The starting design is an antibody Fv against UPF0122 protein GX864_03605, from the Terrabacteria group.

Target sequence: MEEIILLNELYDYYGELLTEKQRFYFEKYYFENLTMQEIAEIESVSKNAVSKQLDTIVKKLKDYEDKLKLKNKKENIRKIINKLDQEVQEEIEKHL

Starting Fv: VH: QVQLQQSGPGLVKPSGTLSLTCAVSGASTSDIYYSSWVRQSPGRGLEWIGGIYNSGSTYYSPSLKSRVTMSVDQPKNQFSLHLTSVTAADTAVYYCARLDRMITYWGQGTLVTVSS VL: DIQLTQSPSSLSVSVGDRVTITCRASQALGKYIAWYQQKPGKAPKLLLYAAYRLRSGVPSRFSGSGSGTDFTLTISSLQPEDFATYYCQHVSEYSFFGGGTKVEIK

Backbone model:
Amino acid sequence: MEEIILLNELYDYYGELLTEKQRFYFEKYYFENLTMQEIAEIESVSKNAVSKQLDTIVKKLKDYEDKLKLKNKKENIRKIINKLDQEVQEEIEKHL
Amino acid sequence: QVQLQQSGPGLVKPSGTLSLTCAVSGASTSDIYYSSWVRQSPGRGLEWIGGIYNSGSTYYSPSLKSRVTMSVDQPKNQFSLHLTSVTAADTAVYYCARLDRMITYWGQGTLVTVSS
Amino acid sequence: DIQLTQSPSSLSVSVGDRVTITCRASQALGKYIAWYQQKPGKAPKLLLYAAYRLRSGVPSRFSGSGSGTDFTLTISSLQPEDFATYYCQHVSEYSFFGGGTKVEIK
Repeated sequence: MEEIILLNELYDYYGELLTEKQRFYFEKYYFENLTMQEIAEIESVSKNAVSKQLDTIVKKLKDYEDKLKLKNKKENIRKIINKLDQEVQEEIEKHL
Repeated sequence: QVQLQQSGPGLVKPSGTLSLTCAVSGASTSDIYYSSWVRQSPGRGLEWIGGIYNSGSTYYSPSLKSRVTMSVDQPKNQFSLHLTSVTAADTAVYYCARLDRMITYWGQGTLVTVSS
Repeated sequence: DIQLTQSPSSLSVSVGDRVTITCRASQALGKYIAWYQQKPGKAPKLLLYAAYRLRSGVPSRFSGSGSGTDFTLTISSLQPEDFATYYCQHVSEYSFFGGGTKVEIK
């Protein structure tokens, strides 16, 4: 459960930094639940090639977070502002 | 294309055991998936009963925990629900569901009536 | 234990109306909410996952937003087929549901 939730969050922050082909593989597998074999048939590649591409994409998303820390920073900021007035929280949230 | 097919008796005597099975076809071969049972009493909302990982790790609703057992048969791609000591309050439509990656699939539902 | 409070419990609306349904969590959830549509006699149908992501084949008039404790399902222009009951769900090992929102024709 934790890995799937993490990948969804990382894709939200960093999916636009991926290539169009990488987004296609990620979305077909994780959001549309195609099997690696089904993706392999669509792309005319081996199942192993799809598996390696998905592993590369996951590693790339995690590397973006390791370097940019957008998820970590946003989470820490939300913890701090949680005690503020709702209007102030909403105004700050616009910039996150 | 993922499909969940439910089976099991629709009538159970009071004090008996409610037993249902969900067979999954067309599922992806992800390493980890989470299977659950949900019920809905007539005219009421959805109530989560429990869930089980393909590893066999189980999580049960606190209100039902003492009466619930779930199991997975990975070779058959099936999972099951057992609810013991049933009463009329357990009469509901029972749904199986499976979370595979980010998508939850649902079975067709089985009306189970607890009646003598 | 995480509790989900859906509001309103019911709506009386007309075709073409903008519909907003809220789901409030007792604890911050991030983007762990799914939304379902259920019609009488049918299993729930996944509309949205991860708070805002649209399931393939679901019309674009459905949208979701929110994070932390407050989540919203919006139907921008209600269609006749949208009269149903809607549920939010916390996606976790303990997958509790909101109480539901029945959307009825006025």

Numbering is sequential along each chain. Binder residues are marked heavy or light, and all others belong to the target. Every structure and binding outcome here comes from computation, not the bench.

The heavy chain's CDR-H3 lies across helical residues I4, L7, N8 and Y29 to F31, and reaches the loop at N33. The light chain meets I5, E9, D12 and F31, and both chains touch M1. This design is the reference until a mutant beats it.

## Heavy R101Y + heavy M102S + light S92D

Heavy R101 rests on I4, Y29, Y30 and N33 and hydrogen-bonds to the backbone of Y29, N33 and L34. Heavy M102 covers I4, L7, N8 and F31, while light S92 grazes M1. Incorporating these substitutions is predicted to reduce affinity sharply. No reliable pose emerges, plausibly because tyrosine cannot reproduce arginine's bonds and serine leaves a greasy patch uncovered.

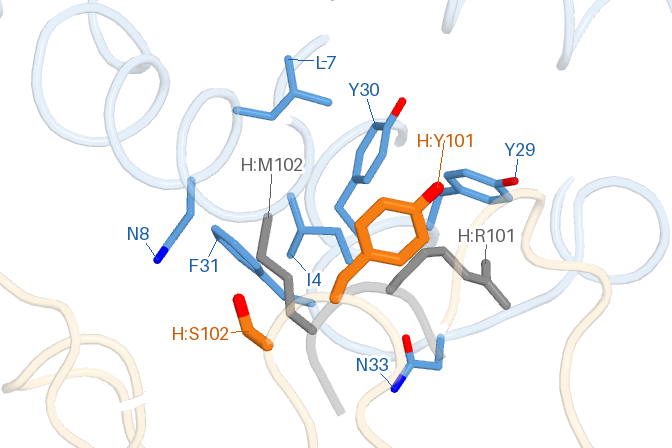
Heavy R101Y + M102S near I4, L7 and Y29 to F31, with old side chains gray, new ones orange and target residues blue. Only one of the repeated predictions is pictured each time, with dashes for its possible hydrogen bonds; a bond that most other predictions lack is treated as absent in the text.

## Heavy N54E + light Y32N

Heavy N54 has no lasting contact, and light Y32 lies against I5 and E9. Once both are changed, the modelled grip is about as tight as the reference's. Asparagine keeps I5 and gives up E9, so the ring seems dispensable. The reference stands.

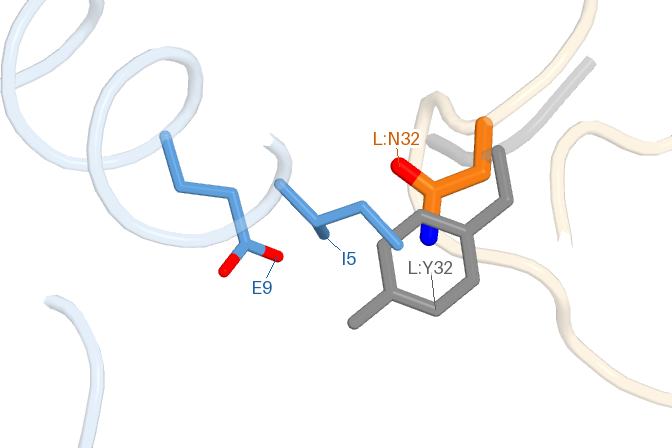
Light Y32N beside I5 and E9.

## Heavy M102F + light Y32S

Heavy M102 fills the patch around L7 and F31, and light Y32 spans I5 and E9. Predicted binding deteriorates, and the mutant has no dependable pose. Since the light-chain ring looked expendable, suspicion falls on rigid phenylalanine replacing flexible methionine, though serine may contribute.

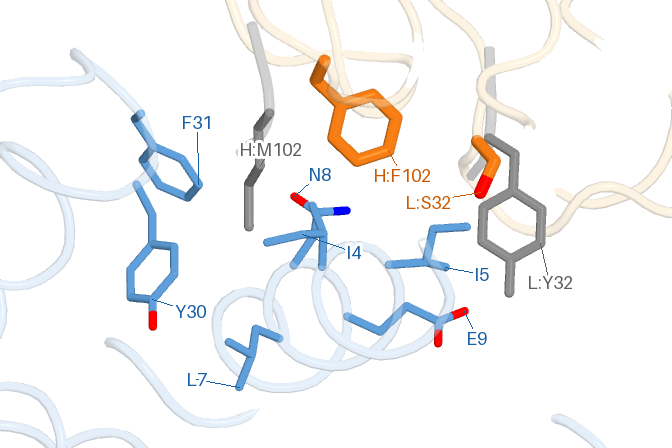
Heavy M102F + light Y32S, overlaid on the earlier pose, near I4, I5, L7, E9 and F31.

## Heavy Y105F + light Y52D + light E93S

Heavy Y105 hydrogen-bonds to N33, light Y52 does the same to D12, and light E93 touches M1. Scoring places this mutant below the reference in predicted binding. Both bonds vanish and the serine hardly reaches M1. An aspartate near D12 may also be repelled.

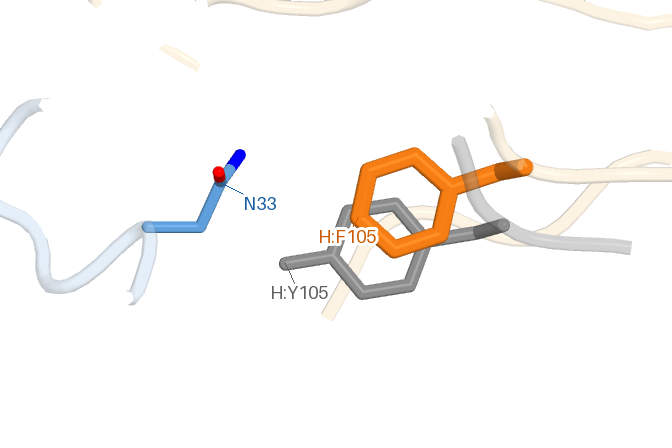
Heavy Y105F beside N33.

## Heavy I103N + light Y49G + light Y52S

Heavy I103 and the framework residue light Y49 both lean on F31, the former also on N33, while light Y52 holds D12. These substitutions are expected to cut affinity heavily. The pose becomes uncertain, perhaps because F31 loses two nonpolar neighbours at once.

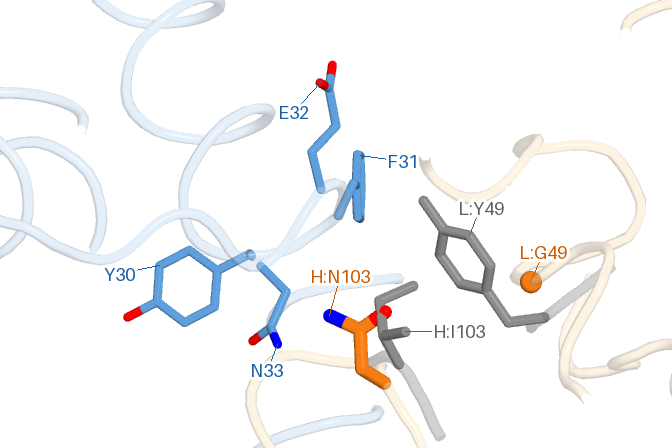
Heavy I103N + light Y49G around Y30 to N33.

## Heavy L99M + heavy R101Y + heavy I103Y

Heavy L99 touches M1, heavy R101 bonds to the backbone around N33, and heavy I103 covers F31 and N33. With all three replaced, the predicted grip is far looser, with no trustworthy pose. Heavy R101Y has now featured in two steep drops, though never alone.

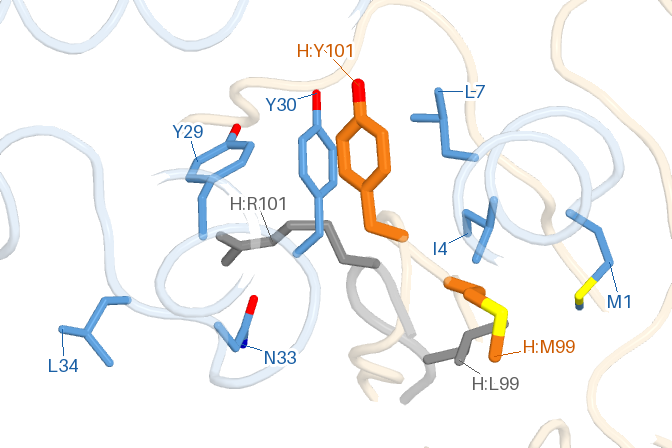
Heavy R101Y + L99M near M1, I4, Y29, Y30 and N33.

## Heavy N54E + light G30S + light Y32N

Neither heavy N54 nor light G30 holds the target, while light Y32 contacts I5 and E9. Computed binding improves, and this mutant becomes the reference. The serine brushes I5, the asparagine stays on it, and light K31 loses its salt bridge to D12. The other two substitutions were neutral together, so light G30S makes the difference in this background, possibly by stiffening CDR-L1.

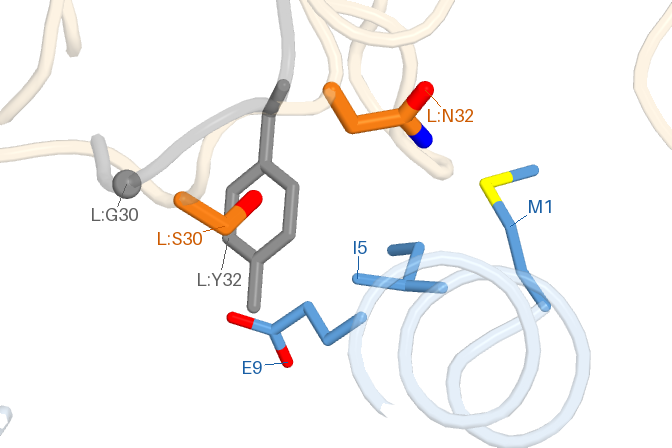
Light Y32N + G30S near M1, I5 and E9.

## Heavy I32L + light V91I

In the new reference, heavy I32 sits on I4 and light V91 skims M1. The prediction ranks this pair below the reference. The Fv shifts, leucine spreads over E3, I4 and Y30, and light R53 loses its hydrogen bond to N8. Several contacts are gained, so the contacts alone do not explain the decline.

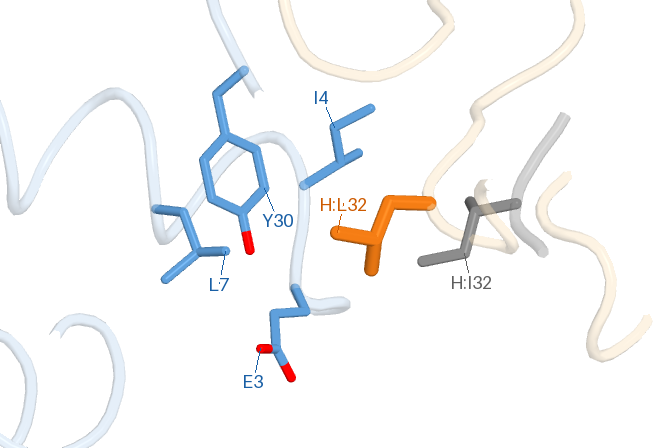
Heavy I32L among E3, I4, L7 and Y30.

## Heavy D100T + heavy M102F

Heavy D100 bonds to N33 through its own backbone, and heavy M102 covers I4, N8 and F31. Introducing the pair is predicted to lower affinity. The Fv docks differently, with threonine against I4, Y30 and N33. Phenylalanine keeps F31 but leaves I4 and N8, again suggesting that the ring fits less well than methionine.

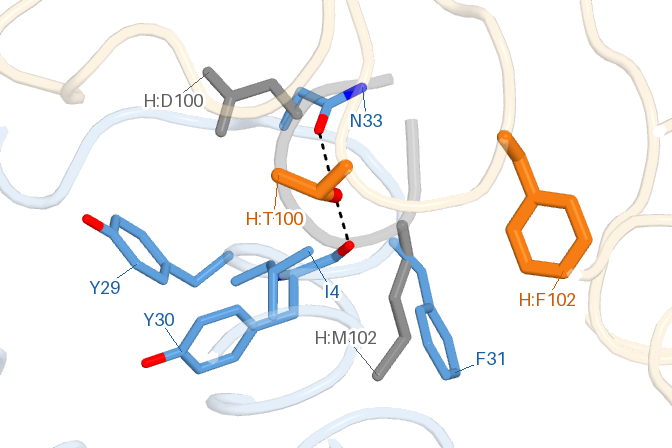
Heavy M102F + D100T near I4, Y30, F31 and N33, with the old binder superposed on the new pose.

## Heavy I103S + light S30A + light N32I

Heavy I103 rests on N33, light S30 brushes I5, and light N32 sits against I5. After these changes, the binder is expected to hold on much more loosely. In a shifted pose, the new serine bonds to the backbone of F31, while heavy D100 loses its backbone bond to N33. New polar contacts may be a poor trade for isoleucine's bulk.

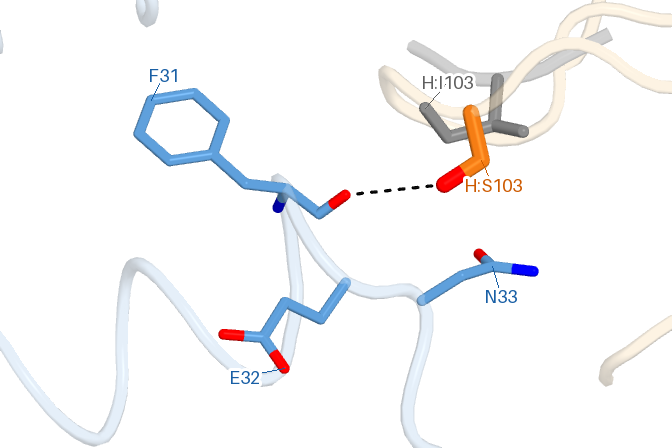
Heavy I103S beside F31, E32 and N33.

## Heavy D100S + light S92I

Heavy D100 makes its backbone bond to N33, and light S92 only just reaches M1. Modelled binding deteriorates badly. The serine bonds to N33 and the isoleucine presses on I5 and N8, but light Y52 and light R53 lose their bonds to D12 and N8. The added bulk may be levering the light chain out of place.

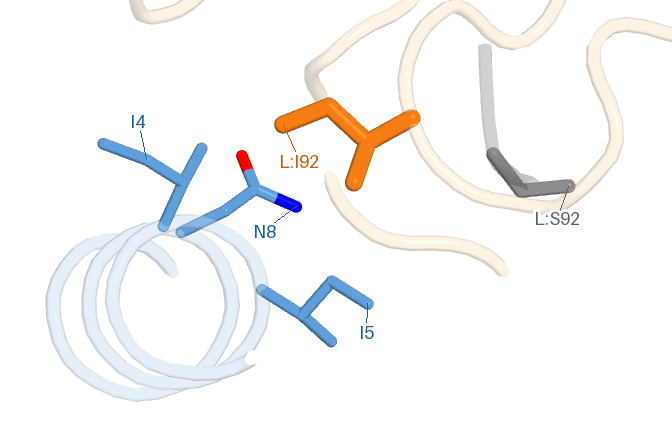
Light S92I near I4, I5 and N8, with the old binder superposed on the new pose.

## Heavy T29S + heavy I32L + heavy T104P

Of these three, only heavy I32 has a steady contact, with I4. Predicted binding comes out above the reference, and all three carry forward. The Fv shifts: leucine moves onto Y30, heavy Y34 and heavy L99 release M1, and heavy Y53, heavy S55 and heavy S57 engage E2, the serines by hydrogen bonds. Proline might reshape CDR-H3 to allow this, but no substitution is isolated.

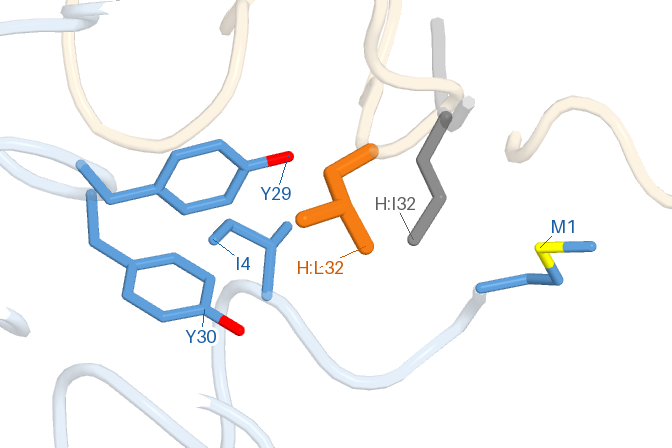
Heavy I32L near M1, I4, Y29 and Y30.

## Heavy Y53T + heavy R101Q

Heavy Y53 now lies against E2, and heavy R101 still bonds to the backbone of Y29 and L34. Making these substitutions should, by the prediction, reduce affinity greatly. No convincing pose remains. Glutamine is shorter and uncharged, so it may fail to hold that backbone.

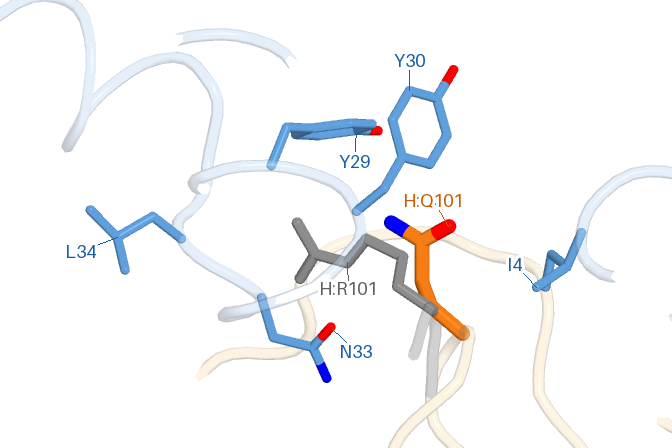
Heavy R101Q among I4, Y29, Y30, N33 and L34.

## Heavy Y53N + heavy L99F

Heavy Y53 contacts E2, while heavy L99 grazes I4 and I5. With both swapped, the computed grip roughly matches the reference, which stays. The pose shifts and the E2 contacts go, but phenylalanine and heavy Y34 take up M1, which may compensate.

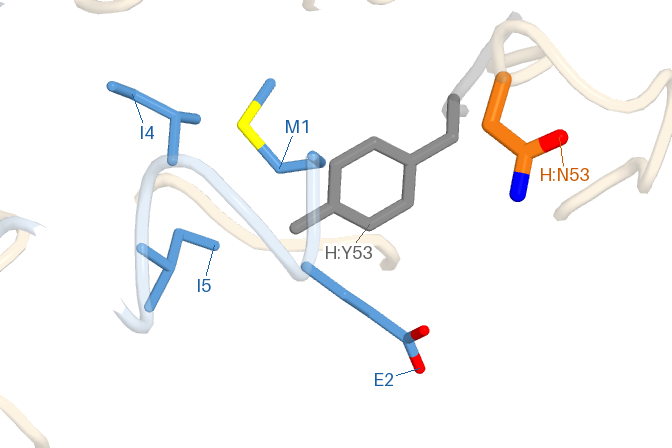
Heavy Y53N near M1, E2, I4 and I5.

## Heavy R101K + heavy Y105F

Heavy R101 lies along I4, Y29, Y30 and N33, whereas heavy Y105 now scarcely meets N33. Predicted binding holds steady, leaving the reference unchanged. Lysine reproduces arginine's packing and its backbone bonds to Y29 and L34. Set against tyrosine and glutamine, this suggests that the site suits a long, positively charged side chain.

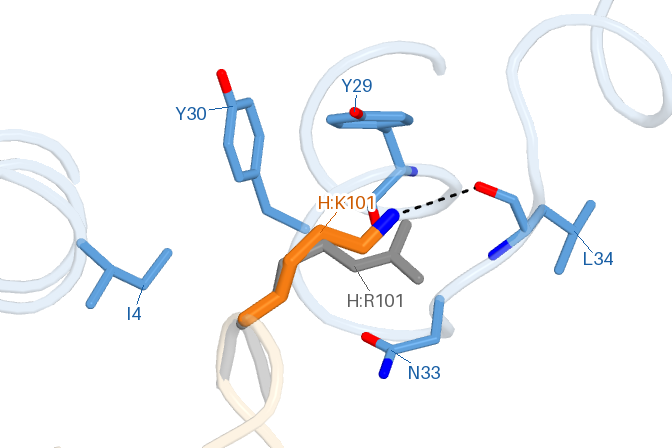
Heavy R101K among I4, Y29, Y30, N33 and L34.

## Heavy Y53K + light Y49W

Heavy Y53 rests on E2, and light Y49 hydrogen-bonds to the backbone of F31. Scoring puts the mutant's expected binding below the reference. Lysine forms a salt bridge with E2, but the pose shifts and both serine bonds to E2 disappear. Tryptophan leans on F31 without the backbone bond. These losses probably outweigh the new charge pair.

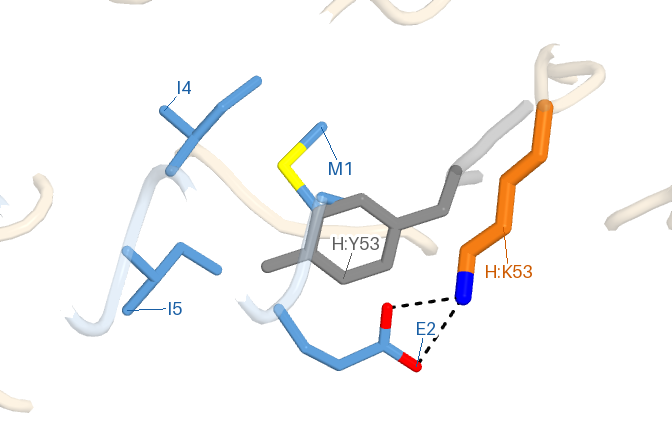
Heavy Y53K near M1, E2, I4 and I5.

## Light N32M + light V91I

Light N32 now touches N8, and light V91 skims I5. Incorporating this pair is predicted to boost affinity, making it the reference. Methionine stays on N8, isoleucine has no stable contact, and heavy Y53 gains I5. The benefit may be indirect. Light V91I, like heavy I32L, earlier belonged to a losing pair, so context seems to matter.

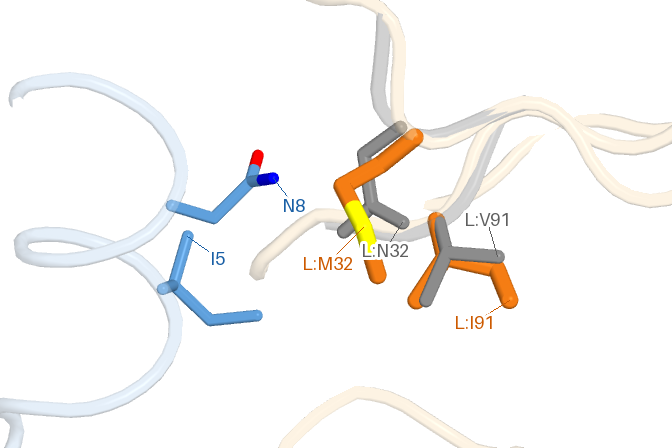
Light N32M + V91I near I5 and N8.

## What the target wants

This last mutant is the best overall, with a confidently modelled interface and far better predicted binding than the start. It carries heavy T29S + I32L + N54E + T104P and light G30S + Y32M + V91I.

Final Fv: VH: QVQLQQSGPGLVKPSGTLSLTCAVSGASSSDLYYSSWVRQSPGRGLEWIGGIYESGSTYYSPSLKSRVTMSVDQPKNQFSLHLTSVTAADTAVYYCARLDRMIPYWGQGTLVTVSS VL: DIQLTQSPSSLSVSVGDRVTITCRASQALSKMIAWYQQKPGKAPKLLLYAAYRLRSGVPSRFSGSGSGTDFTLTISSLQPEDFATYYCQHISEYSFFGGGTKVEIK

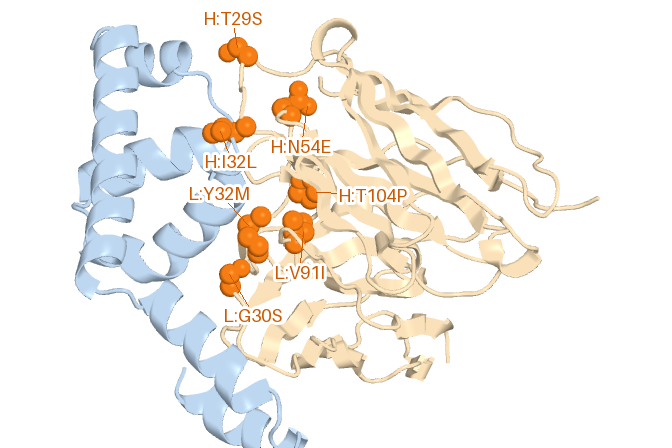
The final complex, with the target pale blue, the binder pale orange and side chains that differ from the start as orange spheres.

The predictions favor an interface built on CDR-H3. Heavy 101 suits arginine or lysine, long enough to cross I4 and Y30 and bond to the backbone of Y29 and L34. Heavy 102 does best as methionine, fitting among I4, L7, N8, F26, Y30 and F31. Heavy D100 and heavy I103 flank them at N33, and every mutant that changed either fared worse, though always with other substitutions.

Around this core, the favored design sets heavy L32 on I4 and Y30, heavy Y53 and heavy S57 on E2, and light M32 on N8. Light Y49 bonds to the backbone of F31, and light R53 pairs with acidic E27 and E32. Light Q27 and light A28 reach R78 and E93, and light 30 does better as serine than as glycine.

The predictions argue against rings at heavy 101 or heavy 102, glutamine at heavy 101, stripping nonpolar cover from F31, and bulk at light 92. A new salt bridge or hydrogen bond offers no assured gain when the whole Fv shifts as it forms.